# Designing a minibinder against an HPt domain-containing protein

The target was an HPt domain-containing protein from Candidatus Rokubacteria bacterium.

Target sequence: MAEQDVDGECPIDLESAREYAGDDEALLCELFAVFLREARGHVTALRDAFRAGRAGDVMDLAHTLKGSLRLLGAPATALLAEQLEIGGRSSQLEGLGPVVEQFDREMARLFQWVETRLTTPAPGKTIAPETA

Starting binder: SKEKLIRRFRRVARRIVDKDDELEDISDDDFEEAFEEVVDDWYRSNGGDDGGDESDLAFMILYFVDKAYKKKRR

Predicted starting complex, target first:
């Protein structure tokens, strides 16, 4: 039911992400790694900019995250970023608190999933079980 | 080599804009501008003296996507 079940729920459309990478598993893994490195800082900065009312920063940070999220196959989360981008562009941040909170939750889910995948060998990436 | 990395980057960037329905109508000028901005930034950041690896390529791809969407926003 509503467990924090990360093994049955992938927040990323892997087929879409793999297609962008041209079925290059090494490149896909590096896309995930760079995403983890860069997006955590961007999410923190976006939340800080939102609390400070810095609409221009909200727009720019949300825009960057939207692009990354679409590339990695997370279009639903990208739609949340788009809402924040639009609010930032129009300097209308009022009422977006719930969107920021939902975006933070979805990004945390994505970060946990990506982190687990990068520390756990993907199926077919490791032959170790059969060479042992 | 730097040239091999850049050729590979261009291939992936083209694939991205061709497959993303929000980017598929990007003009050739906007594509090239976004592409060259990423390449120039990469040279500035890394000196560009080695051929680069998958990590360099991944960063360039993510950075390109950010710039391509920005061009479309205009």
């Amino acid at each position: 039911m509503a467990e924090q079940d990360v093994d049955g729920e992938c927040p990323i459309d892997l087929e879409s992400a793999r297609e962008y990478a041209g079925d290059d598993e090494a490149l896909l893994c590096e896309l995930f790694a760079v995403f983890l490195r860069e997006a955590r800082g961007h999410v923190t900065a976006l939340r800080d900019a939102f609390r400070a009312g810095r609409a221009g920063d909200v727009m720019d940070l949300a825009h960057t995250l939207k692009g990354s999220l679409r590339l990695l196959g997370a279009p639903a989360t990208a739609l949340l970023a788009e809402q924040l981008e639009i609010g930032g562009r129009s300097s209308q941040l009022e009422g977006l608190g719930p969107v920021v909170e939902q975006f933070d939750r979805e990004m945390a889910r994505l970060f946990q999933w990506v982190e687990t995948r990068l520390t756990t060998p993907a199926p077919g990436k490791t032959i170790a079980p059969e060479t042992a | 080599s730097k040239e091999k990395l850049i050729r590979r980057f261009r291939r992936v960037a083209r694939r991205i804009v061709d497959k993303d329905d929000e980017l598929e109508d990007i003009s050739d000028d906007d594509f090239e501008e976004a592409f060259e901005e990423v390449v120039d930034d990469w040279y500035r950041s890394n000196g560009g003296d080695d051929g680069g690896d998958e990590s360099d390529l991944a960063f360039m791809i993510l950075y390109f996507v950010d710039k391509a969407y920005k061009k479309k926003r205009r």

All structures and changes in binding were computed, not measured.

## Y43->R + F59->T + K70->R

On the binder's third helix, F59 rested on target V34, and K70 packed and hydrogen-bonded with target H63. Y43, in the second helix, had no steady contact.

Computed binding went up, making this variant the reference. R43 stayed clear and T59 only grazed V34, while R70 kept H63 and added a salt bridge to target D60 and a hydrogen bond to T64. Arginine's branched, charged tip plausibly suited these neighbors, though it was not tested alone.

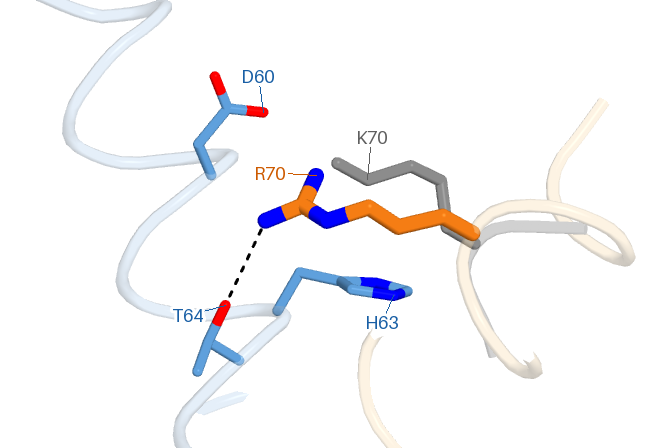
K70->R beside target D60, H63 and T64, with the old side chain gray, the new one orange and the target's residues blue. These views use one predicted model apiece and draw its polar contacts as dashes; the text follows the consensus of the predictions, so the two can differ.

## R15->D + L62->F

Binder R15, in the first helix, lay against target Y20 and G22. L62, in the third, touched target V34, S68 and L71.

The variant was predicted to bind worse. F62 additionally reached target L31, F35 and L72, but D15 lost contact. Shortening residue 15 and reversing its charge may have outweighed the extra packing.

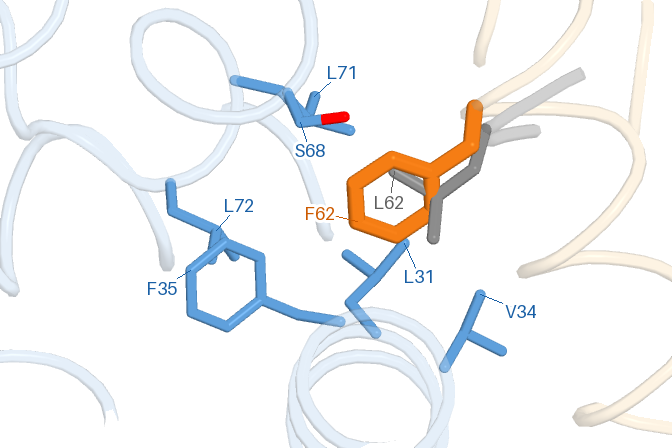
L62->F among target L31, V34, F35, S68, L71 and L72.

## L62->F + Y69->D

Binder L62 again started against target V34, S68 and L71. Farther along the helix, Y69 packed on target G67 and R70, hydrogen-bonding to the latter.

This pair was predicted to strengthen binding and became the reference. F62 made the same broad contacts, and D69 met target H63. The ring probably filled the hydrophobic pocket better than leucine, although D69 may have contributed. The contrast implicated R15->D in the preceding loss.

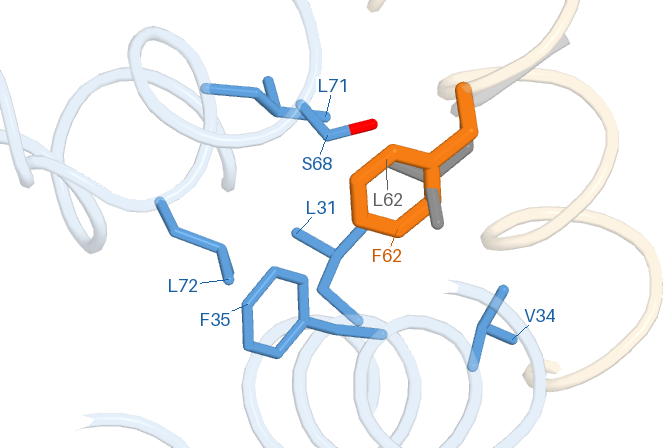
L62->F in the pocket of target L31, V34, F35, S68, L71 and L72.

## I16->V + E54->L + A58->Y

Binder I16 touched target Y20 and L71. In the third helix, E54 lay on target A26 and E30, near the like-charged D24, and A58 sat against target E30 and L31.

Computed binding went down sharply, and the binder could not be placed reliably. Tyrosine may have been too large for alanine's space, but the other changes could have shared the blame.

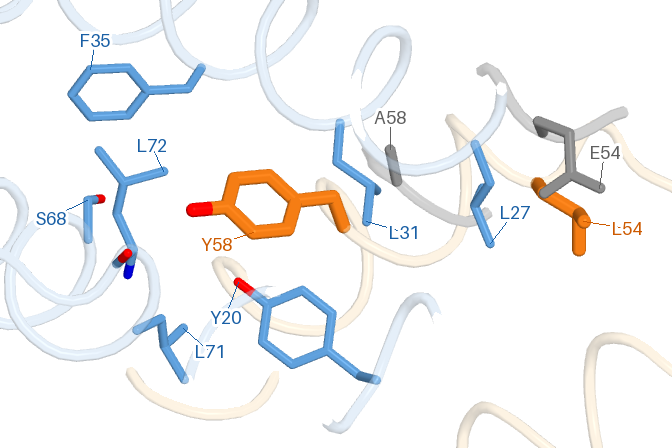
A58->Y and E54->L, with target residues including Y20, L27, L31 and L71.

## K19->L + G51->E + I61->V

Binder K19, in the first helix, formed a salt bridge with target E19. I61, in the third, packed on target L27, L31 and L71, while loop residue G51 had no steady partner.

These changes were computed to be favorable and entered the reference. L19 lay against target E19 and Y20, V61 kept L31 and L71, and E51 stayed clear. Binder V12 now reached target L27, and binder D20 reached Y20. Closer packing may have repaid the lost salt bridge, though no change could be credited individually.

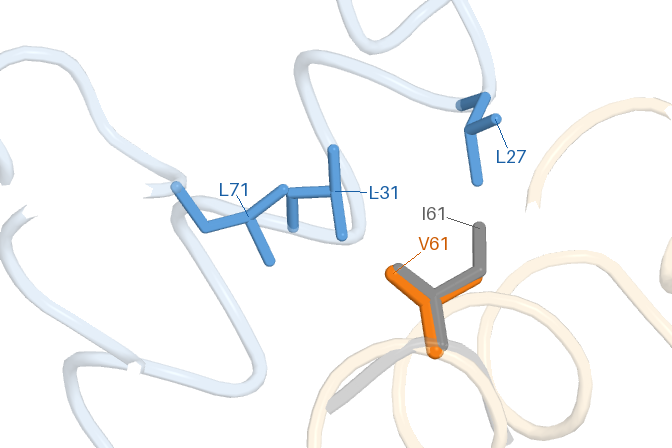
I61->V beside target L27, L31 and L71.

## E54->R + A58->L

Binder E54 bordered target D24, A26 and E30, and A58 faced target E30 and L31.

The pair was predicted to be very harmful, leaving no dependable binding arrangement. Arginine should in principle suit acidic neighbors, so crowding by L58 seemed the likelier cause.

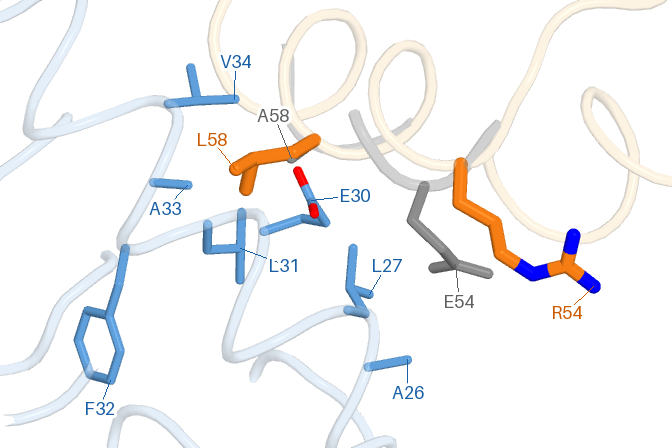
E54->R + A58->L laid onto the reference's pose, near target L27, E30, L31 and V34.

## D21->P + E22->V + D53->T

In the binder's loops, D21 brushed target R70 and D53 had no steady contact. E22 packed on target R70 and formed a salt bridge with K66, but lay near the like-charged E82.

Computed binding hardly moved, so the reference stayed. V22 still touched target R70, while P21 and T53 were free. Losing both an attraction and a repulsion at position 22 may have evened out.

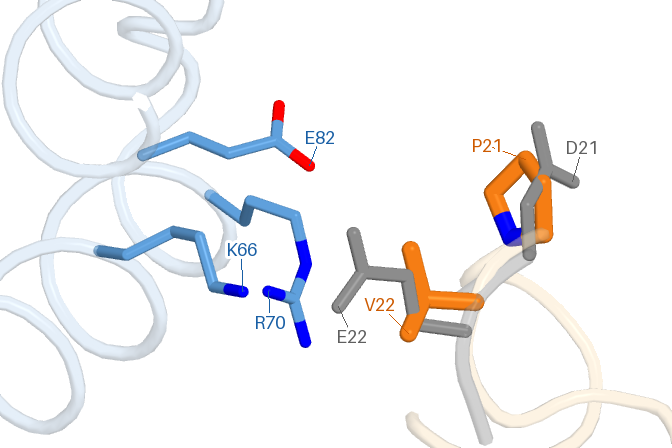
E22->V and D21->P near target K66, R70 and E82.

## D20->N + F62->H + R70->A

Binder loop residue D20 touched target Y20 and paired with target R70. F62 filled the hydrophobic pocket, and binder R70 engaged target D60, H63 and T64.

The variant was predicted to bind much worse. N20 lost the salt bridge, and A70 lost contact altogether. H62 hydrogen-bonded to the backbone of target L31 but no longer packed on S68 or L72. A polar ring probably suited the pocket poorly, compounding the other losses.

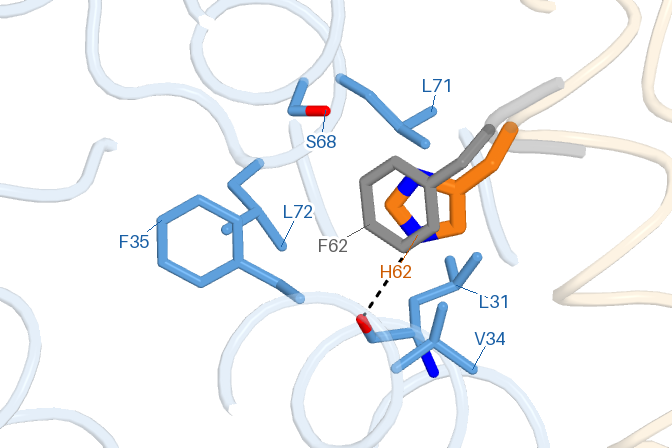
F62->H among target L31, V34, F35, S68, L71 and L72.

## E54->N + F62->W

Binder E54 rested on target A26 and E30, while F62 spanned target L31, V34, F35, S68, L71 and L72.

Computed binding went down. N54 kept only E30. W62 retained the pocket contacts and added a hydrogen bond to the L31 backbone, yet binder E22 lost its salt bridge to target K66. The larger ring may have nudged the binder out of position, though the contacts gave no clear explanation.

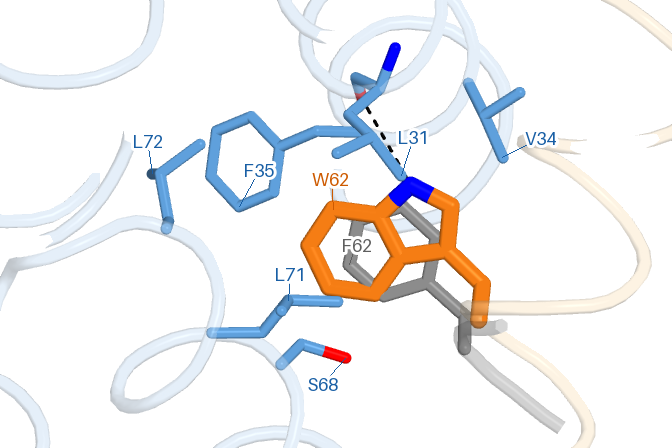
F62->W among target L31, V34, F35, S68, L71 and L72.

## I16->D + S55->L

Binder I16 packed against target Y20 and L71. S55, in the third helix, hydrogen-bonded to target R37.

Together the changes were predicted to weaken binding greatly. D16 kept Y20 but lost L71, binder R15 slipped off Y20, and L55 only skimmed the target. Placing a charge against a hydrophobic patch was probably costly, as was perhaps the missing hydrogen bond.

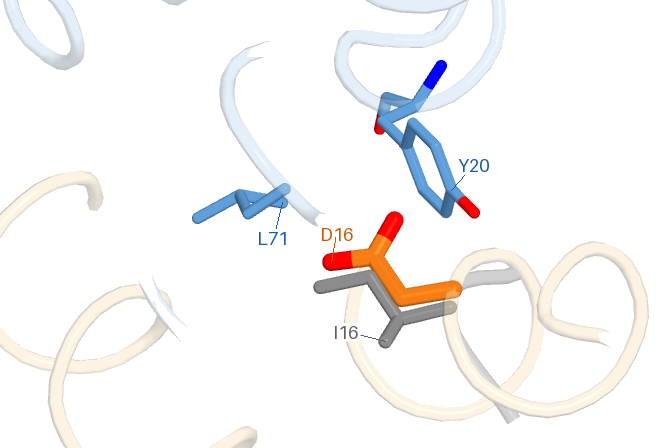
I16->D beside target Y20 and L71.

## E54->F + F62->L + R70->Y

Binder E54 lay on target A26 and E30, F62 occupied the pocket, and R70 contacted target D60, H63 and T64.

The combination was computed to be unfavorable. F54 gained target L27, but L62 fell short of F35 and L72, and Y70 kept only H63. An underfilled pocket, the lost polar bonds, or both could explain the decline.

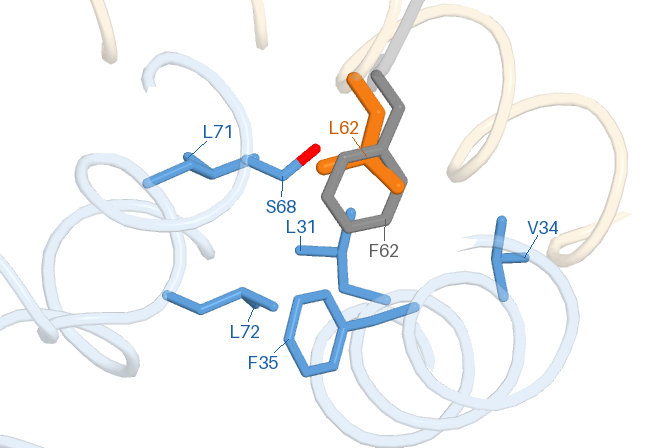
F62->L among target L31, V34, F35, S68, L71 and L72.

## I16->P + D66->E + R73->L

Binder I16 touched target Y20 and L71. In the third helix, D66 hydrogen-bonded to target T64, and R73 sat near the like-charged target K66 and R89.

Computed binding went down steeply. P16 and E66 kept their partners and L73 met target H63, although binder D69 and R70 lost hydrogen bonds. Proline lacks the backbone NH that a helix needs, so strain may have cost more than the contacts revealed.

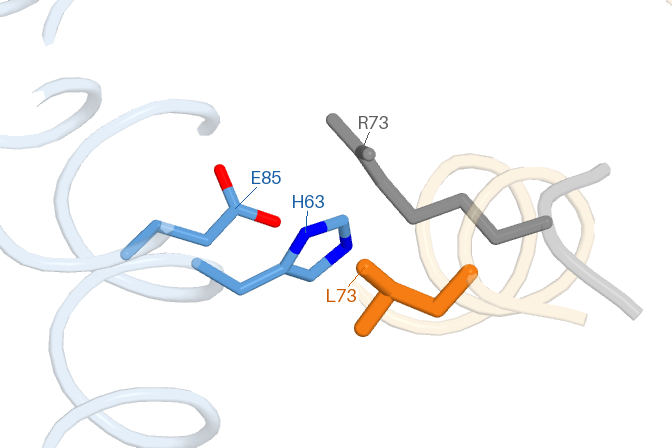
R73->L near target H63 and E85, with the old binder laid onto the new pose.

## E37->A + D53->T + E54->L

Binder E37, in the second helix, and loop residue D53 had no steady partners. E54 touched target A26 and E30, close to D24.

The changes were predicted to be harmless but no improvement, and were not kept. A37 and T53 stayed clear, and L54 added target L27. Position 54 appeared tolerant, which pointed to I16->V or A58->Y in the earlier variant containing L54.

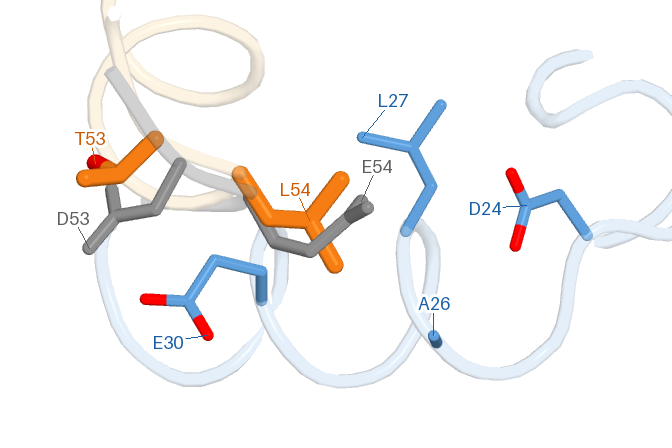
E54->L and D53->T, with target D24, A26, L27 and E30.

## E22->Q + G47->P + R70->Y

Binder E22 lay among target K66, R70 and E82, and loop residue G47 made no steady contact. Binder R70 engaged target D60, H63 and T64.

Predicted binding was about unchanged, and the reference stood. Q22 packed on target R70, P47 stayed clear, and Y70 kept only H63. A new salt bridge from binder D69 to target K66 may have compensated. Arginine thus looked replaceable, making F62->L the stronger suspect in the earlier variant containing Y70.

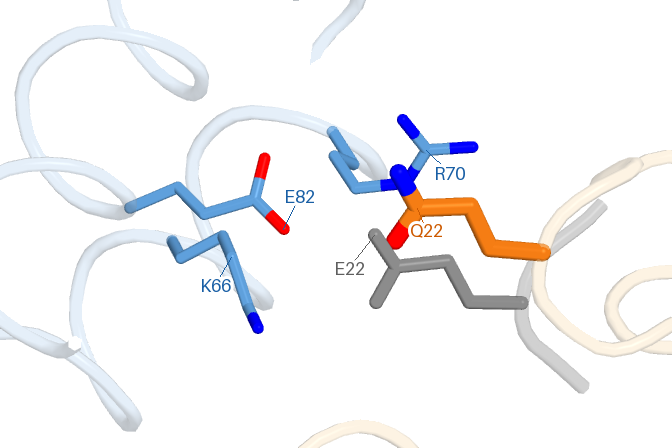
E22->Q near target K66, R70 and E82.

## R15->E + D20->S + R70->M

Binder R15 covered target Y20 and G22, D20 touched target Y20 and paired with target R70, and binder R70 bridged to target D60.

This variant was predicted to bind far worse, with no trustworthy placement on the target. Since tyrosine had been tolerated at position 70, the acid at 15 and the lost charge at 20 were likelier causes.

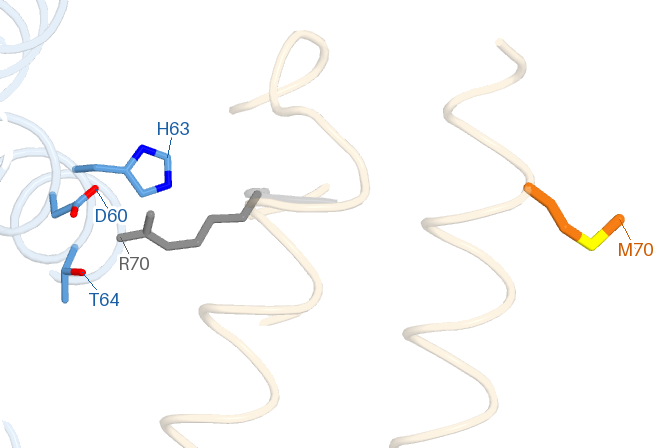
R70->M laid onto the reference's pose, beside target D60, H63 and T64.

## L19->E + E22->D + R73->I

Binder L19 packed on target E19 and Y20, E22 paired with target K66, and R73 lay near target K66 and R89.

The set was computed to be strongly unfavorable. Binder E19 now faced the target's own E19, and binder D20 lost target Y20. D22 switched its salt bridge to target R70, while I73 grazed H63. Repulsion at position 19 was a plausible cause, though losing R73 may also have mattered.

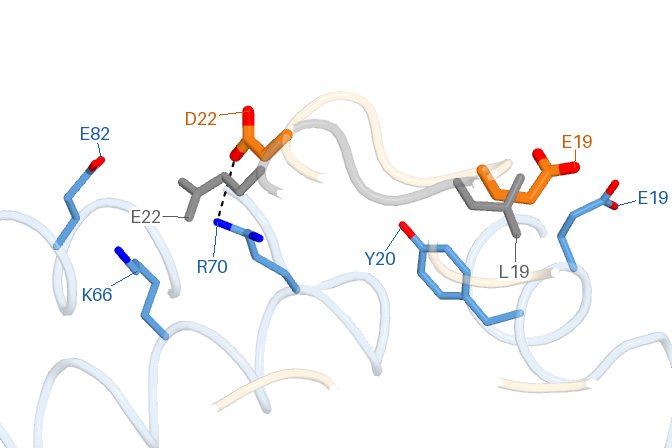
E22->D and L19->E, with target E19, Y20, K66, R70 and E82.

## D21->N + A58->F

Binder D21 made only glancing contact with target R70, and A58 nestled against target E30 and L31.

Computed binding went down drastically, and the model found no convincing complex. Position 21 had tolerated even proline, whereas every enlargement of A58 accompanied this same collapse, suggesting a lack of room there.

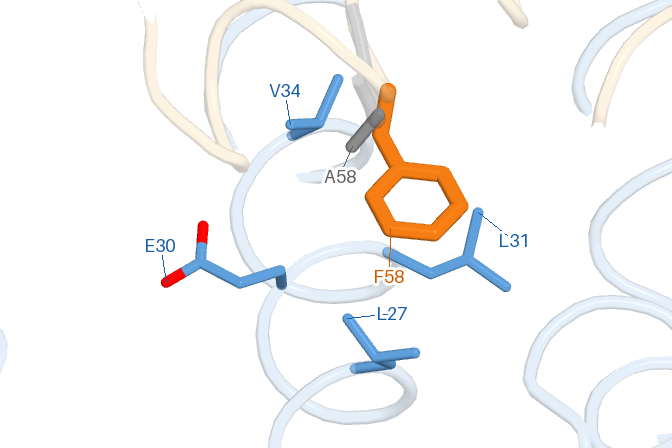
A58->F beside target L27, E30, L31 and V34.

## The resulting design

The best design carried K19->L + Y43->R + G51->E + F59->T + I61->V + L62->F + Y69->D + K70->R. It was predicted to bind far better than the starting binder, with a confidently modelled interface.

Final binder: SKEKLIRRFRRVARRIVDLDDELEDISDDDFEEAFEEVVDDWRRSNGGDDEGDESDLATMVFYFVDKADRKKRR

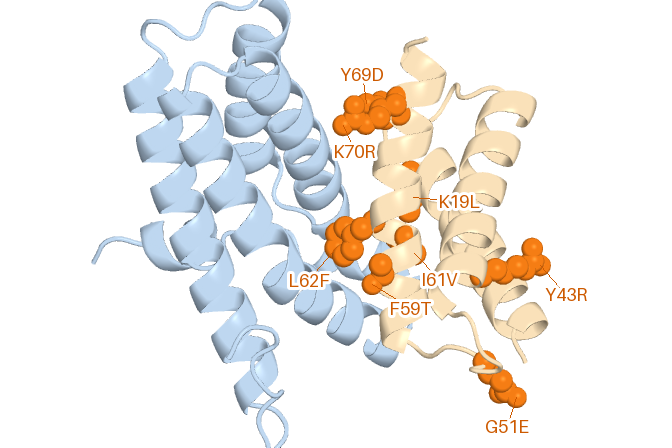
The final complex, with the target pale blue, the binder pale orange and side chains that differ from the start as orange spheres.

## What the predictions favor

The predictions favored a hydrophobic core carried by the binder's third helix. Phenylalanine at 62 filled the pocket around target L31, V34, F35 and L71, supported by L57, V61 and V65, while position 58 appeared to need a side chain as small as alanine. From the first helix and following loop, binder R15, I16, L19 and D20 surrounded target Y20, with D20 also pairing with target R70.

At the edge, binder S55 hydrogen-bonded to target R37, and binder D66, D69 and R70 made polar contacts around target D60, H63 and T64, although tyrosine could also serve at 70. Binder positions 21, 22, 53 and 54 looked comparatively forgiving.

Although the changes always came in groups, the predictions argued against bulk at binder position 58, acids at 15, 16 or 19, proline at 16, removing the charge at 20, and leucine, histidine or tryptophan at 62.